# Side-chain changes in a minibinder against a phage DNA packaging protein

The starting design is a 71-residue minibinder that lays two helices against a phage DNA packaging protein from Eubacteriales, represented here by what may be a single domain. All structures and binding effects described are computational estimates, and would have to be confirmed by experiment.

Target sequence: MAEISAELINSAKGWLRIGSRDEEIRQVVEACLMDLLIGGVVKVDPEDPLIQQALKLYLKSQFGYDSNAETFGQAYEHLKAALALCGDYNRR

Starting binder: SLETLIDTFKDLIDLKETVIPFLEKKKAEAAASGGDGEILEDIPILEKLISQLTEAILTLRKAIIEQMKQQ

Along the binder's first helix, D7, D11 and D14 face the target's basic R17, K56 and K60. Further on, binder L15, T18 and F22 cover a surface that includes target L50, Q53, L57 and Y89, and binder K26 pairs with target D88. The second helix sets D42, I45, L46, L49 and Q52 against the target's stretch from H78 to C86.

Every change is made in the binder, and each variant is compared with the parent sequence, meaning the best design up to that point.

## D to E at position 7 and E to R at position 41

With glutamate at 7 and arginine at 41, the variant outperforms the starting design in silico. On the first helix, the longer acid trades a salt bridge with target R17 for one with target K60. Position 41, on the second helix, has no lasting target contact before or after. The new pairing may explain the gain, but the two changes are not separated, and both enter the parent sequence.

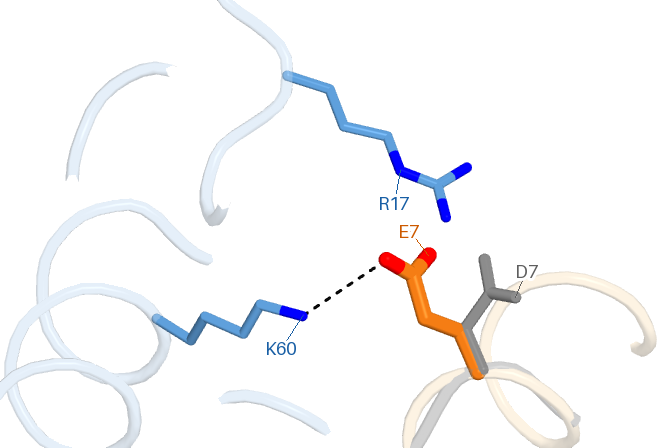
D to E at position 7 beside target R17 and K60, with the old side chain gray, the new one orange and target residues blue. Each close-up shows one of several predicted models, with close polar atoms joined by dashes; the text goes by what most predictions agree on, which may be fewer bonds.

## E to D at position 38

Aspartate at 38 scores about level with the parent sequence and is not kept. Binder E38 forms a salt bridge from the second helix to target R91, which the shorter acid hardly reaches. This pairing therefore seems to contribute little.

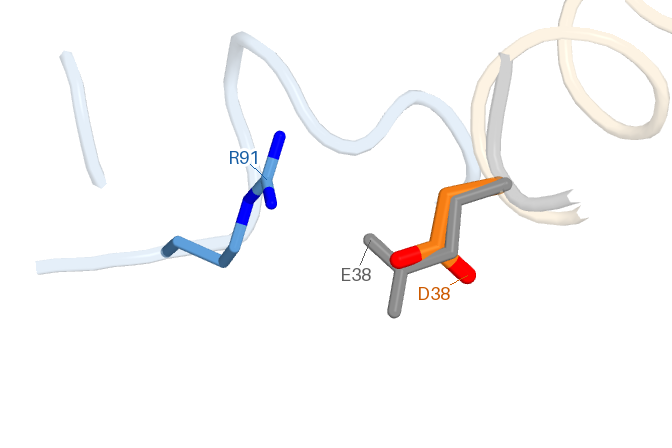
E to D at position 38, with target R91.

## T to A at position 8 and I to A at position 45

Alanines at 8 and 45 are expected neither to help nor to hurt, so the parent sequence stands. Binder T8 rests against target T71 and F72, whereas A8 meets N68 and F72. Position 45 keeps target L85 but gives up A82. Other contacts also rearrange, including a new hydrogen bond from binder D42 to the backbone of target G87, which may offset the lost bulk.

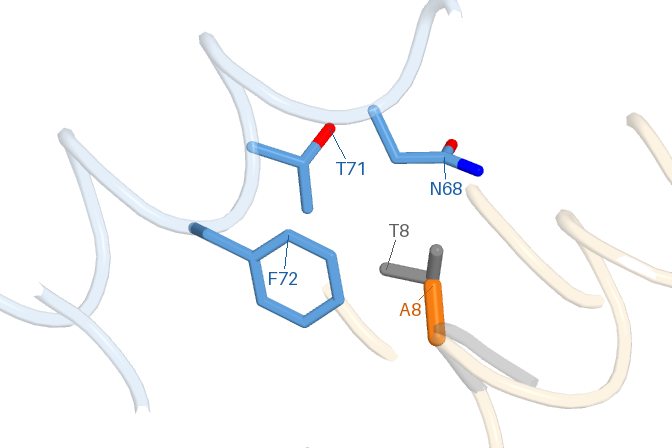
T to A at position 8, with target N68, T71 and F72.

## L to F at position 15

Phenylalanine at 15 scores far below the parent sequence. Binder L15 lies midway along the first helix, against target Q53 and L57, and after the change the binder cannot be placed reliably. Both side chains are hydrophobic, so the likely difficulty is fitting a broad, rigid ring into a space suited to leucine.

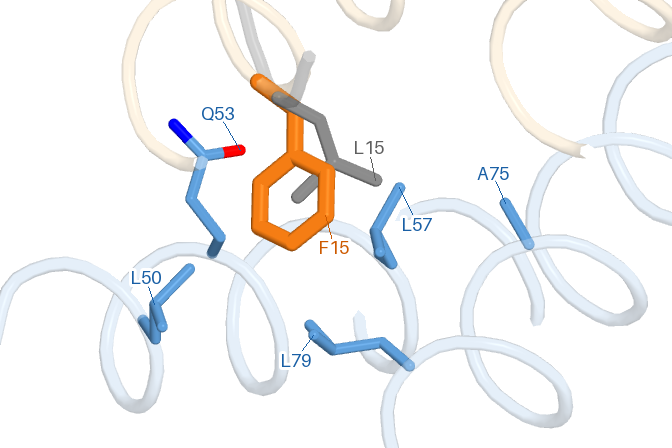
L to F at position 15, overlaid on the parent pose among target L50, Q53, L57, A75 and L79.

## L to K at position 46

Lysine at 46 is expected to hurt greatly. The original leucine, on the second helix, lies against target C86, while the variant yields no dependable model of the complex. A charged group is costly to remove from water, which may make it a poor replacement in this nonpolar contact.

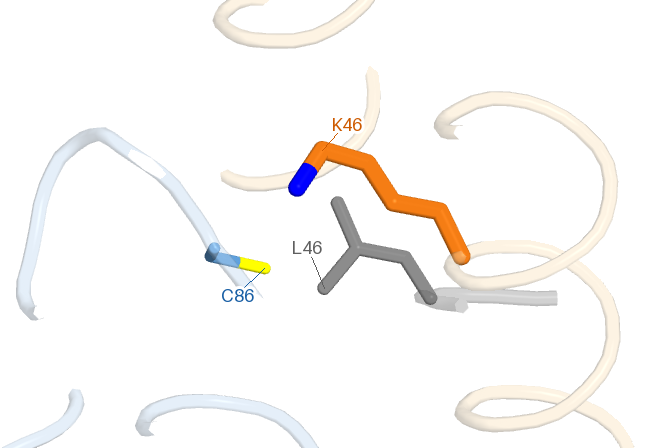
L to K at position 46, overlaid on the parent pose beside target C86.

## L to Y at position 60

Tyrosine at 60 performs much like the parent sequence in silico and is not adopted. Binder L60, late in the second helix, only grazes target T71. Tyrosine settles against it and hydrogen bonds to both target N68 and T71. These bonds may do little more than replace bonds to water.

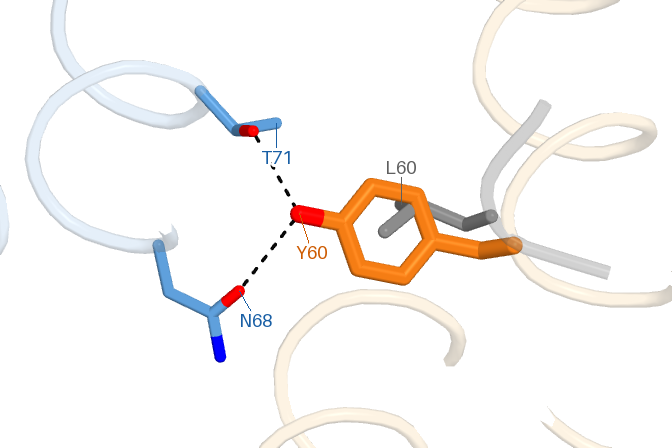
L to Y at position 60, with target N68 and T71.

## E to D at position 38 and L to I at position 49

Combining aspartate at 38 with isoleucine at 49 underperforms severely in silico. In the parent sequence, E38 pairs with target R91 and L49 nestles among target H78, L79 and A82; the variant's placement is uncertain. Because the change at 38 is neutral alone, suspicion falls on position 49. Isoleucine branches closer to the backbone than leucine and may fit this site poorly despite its equal size.

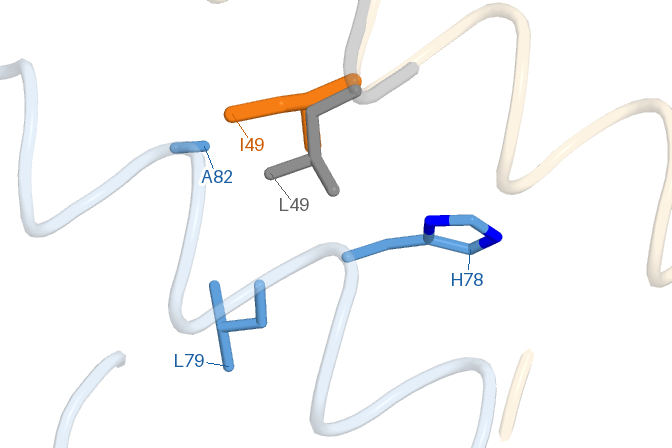
L to I at position 49, overlaid on the parent pose with target H78, L79 and A82.

## F to W at position 22

With tryptophan at 22, the variant scores far below the parent sequence. Binder F22 reaches from the first helix to target L50, D88 and Y89. No trustworthy arrangement emerges with tryptophan, suggesting that this site is particular about ring size and shape.

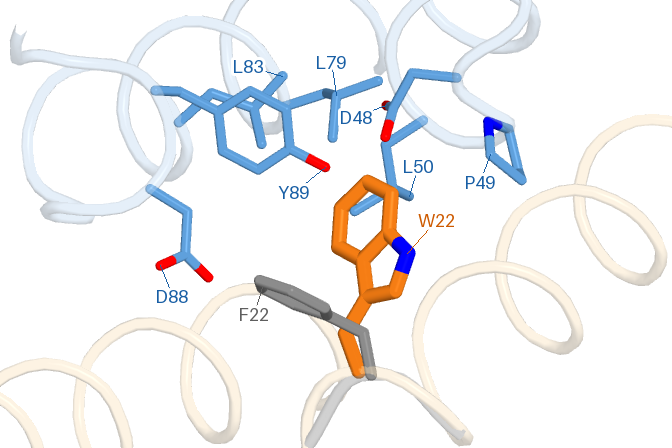
F to W at position 22, overlaid on the parent pose with target residues including L50, D88 and Y89.

## D to E at position 42

Glutamate at 42 is expected to help, and joins E7 and R41 in the parent sequence. Like the aspartate, it lies against target C86 and near the like-charged D88, but it also hydrogen bonds to the backbone of target G87. Elsewhere, binder L15 gains contact with target L79, binder F22 with target C86, and binder K25 forms a salt bridge with target D88. The extra methylene plausibly supplies the reach to engage this loop and seat both helices better.

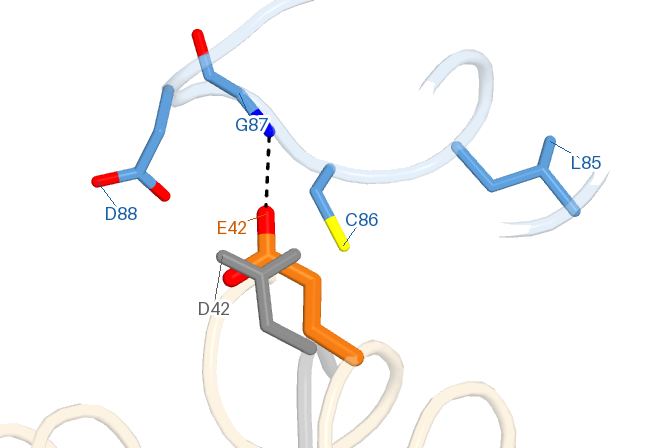
D to E at position 42, with target L85, C86, G87 and D88.

## F to I at position 22

Isoleucine at 22 underperforms the new parent sequence by a wide margin in silico. Binder F22 now touches target L50, C86, D88 and Y89, and its replacement leaves the complex poorly defined. Since a smaller and a larger hydrophobic residue both fare badly, the site appears to favor phenylalanine's particular shape.

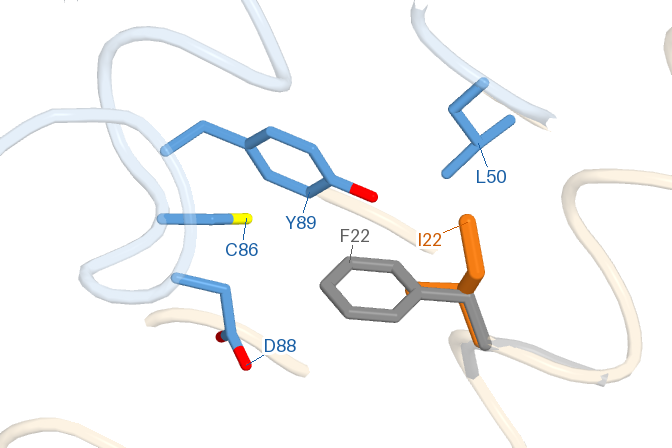
F to I at position 22, overlaid on the parent pose with target L50, C86, D88 and Y89.

## D to E at position 14

Lengthening the acid at 14 is expected to hurt substantially. Binder D14 hydrogen bonds to target Q53 and pairs with target K56, whereas glutamate holds no consistent contact. The hydrogen bond from binder T18 to target Q53 also disappears, as does the bridge from binder K25 to target D88. Charge is conserved, so geometry is the probable cause: the length that suits position 42 seems excessive here.

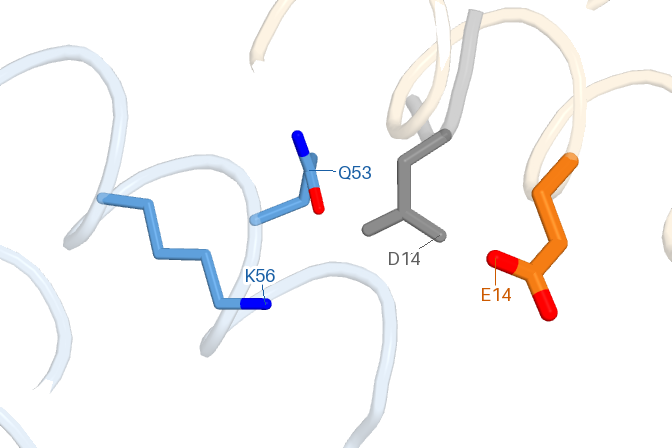
D to E at position 14, with target Q53 and K56.

## E to Q at position 3 and L to I at position 12

Glutamine at 3 with isoleucine at 12 scores on a par with the parent sequence, and neither is retained. Position 3 only brushes target R17 in either form. Binder L12 has marginal contact with target L57, T71 and A75, while I12 rests against target F72. Binder E7 loses its bridge to target K60, so the effects may cancel, or each may be small.

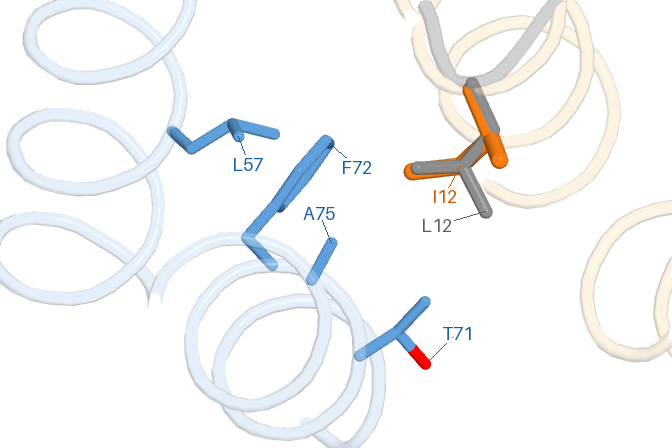
L to I at position 12 in the double variant, with target L57, T71, F72 and A75.

## L to I at position 12

Isoleucine at 12 alone makes no appreciable difference in silico, leaving the parent sequence as it is. Here it merely skims target L57, T71, F72 and A75. Such loose contact may explain why either isomer serves.

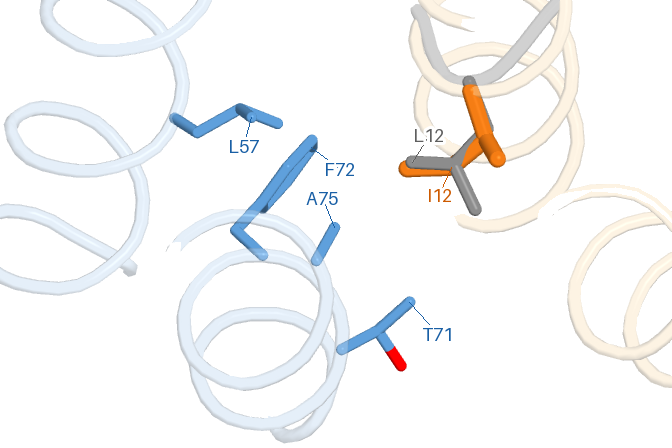
L to I at position 12 alone, with target L57, T71, F72 and A75.

## L to Q at position 12 and K to E at position 26

The variant carrying glutamine at 12 and glutamate at 26 scores far below the parent sequence. Binder Q12 has no stable target contact. Position 26 loses its salt bridge to target D88 and instead puts a negative charge beside it, touching target C86. The binder shifts, rearranging contacts early in its first helix. Charge repulsion is a plausible cause, although losing a hydrophobic residue at 12 could also matter.

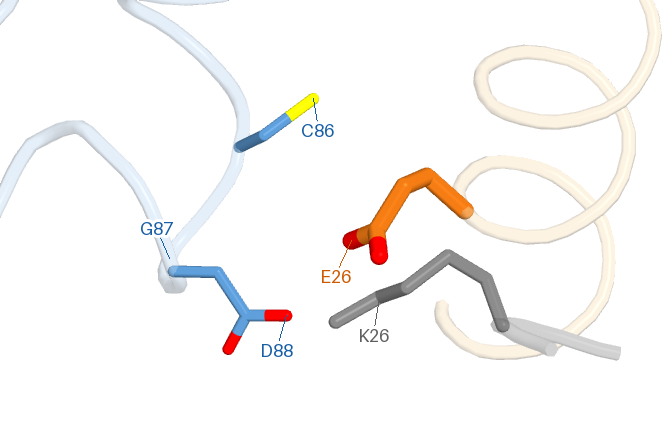
K to E at position 26, with target C86, G87 and D88.

## K to Q at position 27 and I to V at position 45

Together, glutamine at 27 and valine at 45 are expected to hurt considerably. Neither residue at 27 engages the target consistently. Position 45 exchanges target A82 and L85 for C86, and binder L15 loses target L79. Alanine at 45 is tolerated in an earlier pairing, so smaller size alone is an unconvincing explanation, and the contacts do not clearly account for so large a loss.

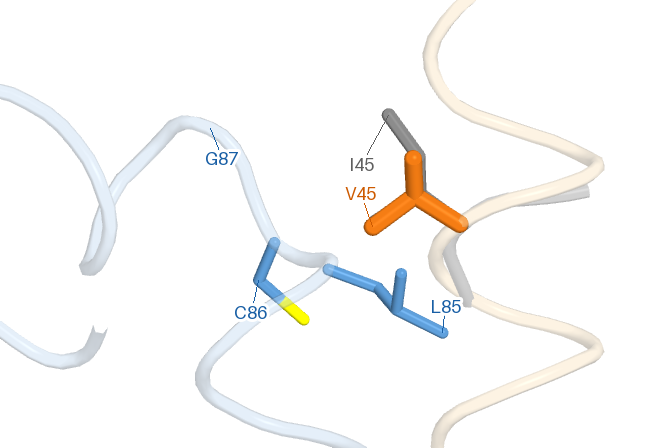
I to V at position 45, with the parent binder overlaid on the variant pose beside target L85, C86 and G87.

## D to Q at position 11 and K to W at position 26

Glutamine at 11 with tryptophan at 26 underperforms heavily in silico. Binder D11 normally bridges target K56 and K60 while touching F72, and binder K26 pairs with target D88. The variant has no well-supported position on the target. Neutral replacements cannot form these salt bridges, a likely cost, though each change's share is unknown.

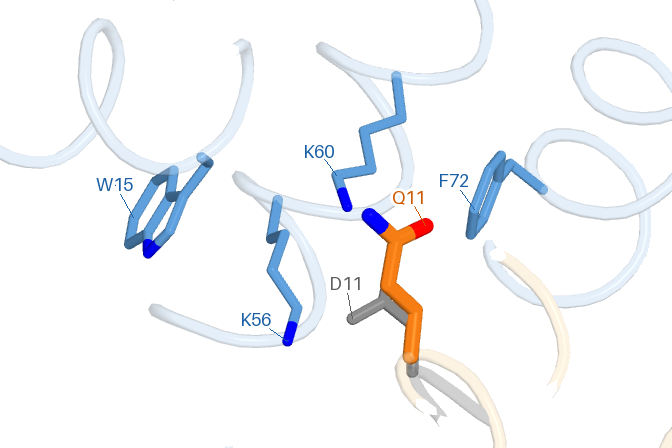
D to Q at position 11, overlaid on the parent pose with target W15, K56, K60 and F72.

## T to Y at position 18

Tyrosine at 18 scores far below the parent sequence. The compact threonine fits against target P49, L50 and Q53, hydrogen bonding to the last. Tyrosine retains only P49, and binder L15 loses target L57. The ring probably takes too much room and carries its hydroxyl beyond the original partner.

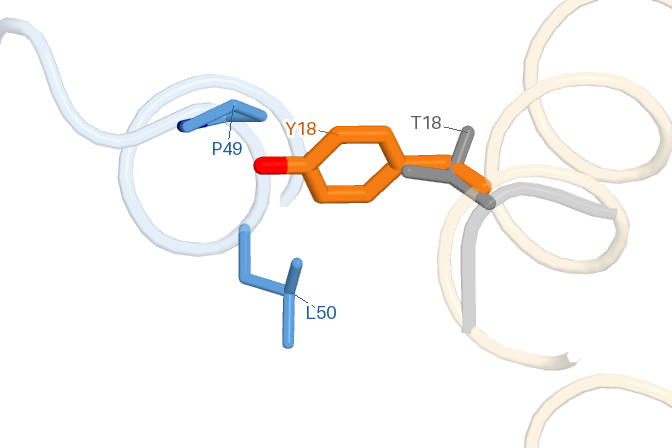
T to Y at position 18, with the parent binder overlaid on the variant pose beside target P49 and L50.

## E to I at position 42 and I to A at position 45

Placing isoleucine at 42 and alanine at 45 is expected to hurt badly. Binder I42 touches target L85 and C86, but its side chain cannot hydrogen bond to G87. Binder A45 scarcely reaches target A82 and L85, and binder T8, L15 and L46 also lose contacts. The earlier tolerance of alanine hints that position 42 matters more, but that variant has a different parent and a different accompanying change.

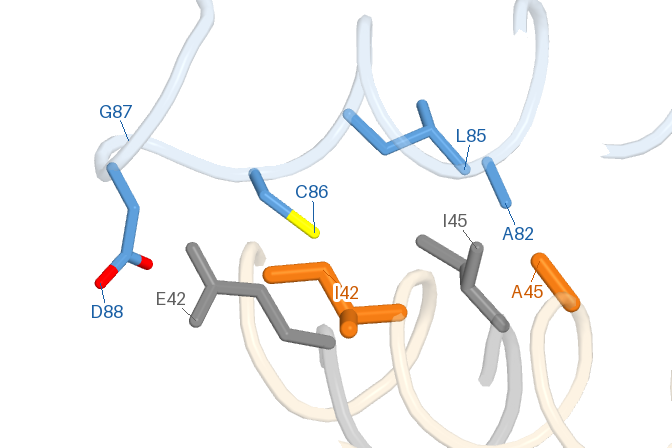
E to I at position 42 and I to A at position 45, with target A82, L85, C86, G87 and D88.

## K to N at position 26 and E to Y at position 38

Asparagine at 26 with tyrosine at 38 greatly underperforms the parent sequence in silico. The changes remove the charges that pair with target D88 and R91, respectively, and no reliable complex is predicted. Since weakening the R91 bridge with aspartate costs little, the loss of binder K26 or the bulk of tyrosine may be responsible, but neither is tested alone.

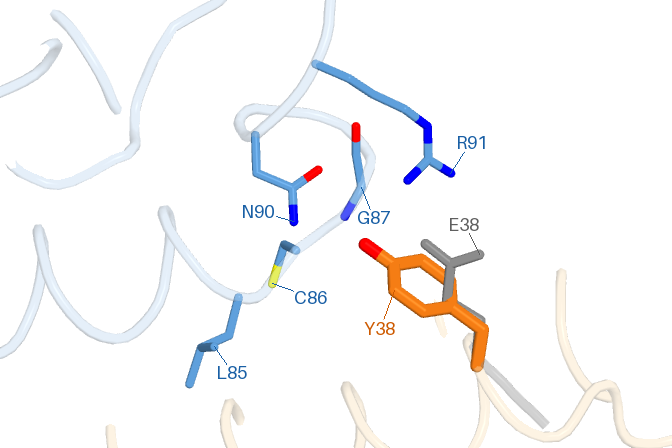
E to Y at position 38, overlaid on the parent pose with target L85, C86, G87, N90 and R91.

## The resulting design and the target's preferences

The best design overall carries D to E at position 7, E to R at position 41 and D to E at position 42. It scores above the starting design, and its interface is predicted with confidence.

Final binder: SLETLIETFKDLIDLKETVIPFLEKKKAEAAASGGDGEILREIPILEKLISQLTEAILTLRKAIIEQMKQQ

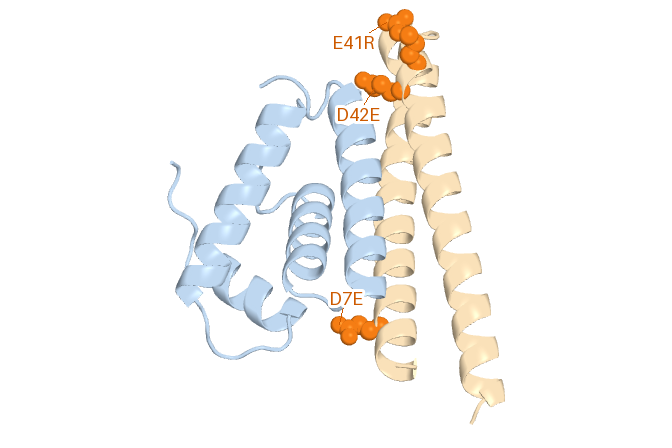
The final complex, with the target pale blue, the binder pale orange and the side chains that differ from the start as orange spheres.

On the binder's first helix, the predictions favor a closely fitted center flanked by complementary charges. Acids at 7, 11 and 14 face target K56 and K60, with the short aspartate preferred at 14. Leucine at 15, threonine at 18 and phenylalanine at 22 match the surface around target L50, Q53, L57 and Y89. Lysine at 26 appears to suit target D88, although the evidence for positions 7, 11 and 26 comes only from paired changes.

On the second helix, the predictions favor glutamate at 42, long enough to reach the backbone of target G87, together with leucine at 46 against target C86 and, by inference, leucine at 49 among target H78, L79 and A82. Isoleucine is the cautious choice at 45, where the evidence is mixed. The changes to avoid are added bulk at 15 or 18, a larger or smaller side chain at 22, a longer acid at 14, lysine at 46 and probably an acid at 26. At these closely fitted positions, preserving charge or hydrophobicity is often not enough, because predicted binding also depends on side-chain length and shape.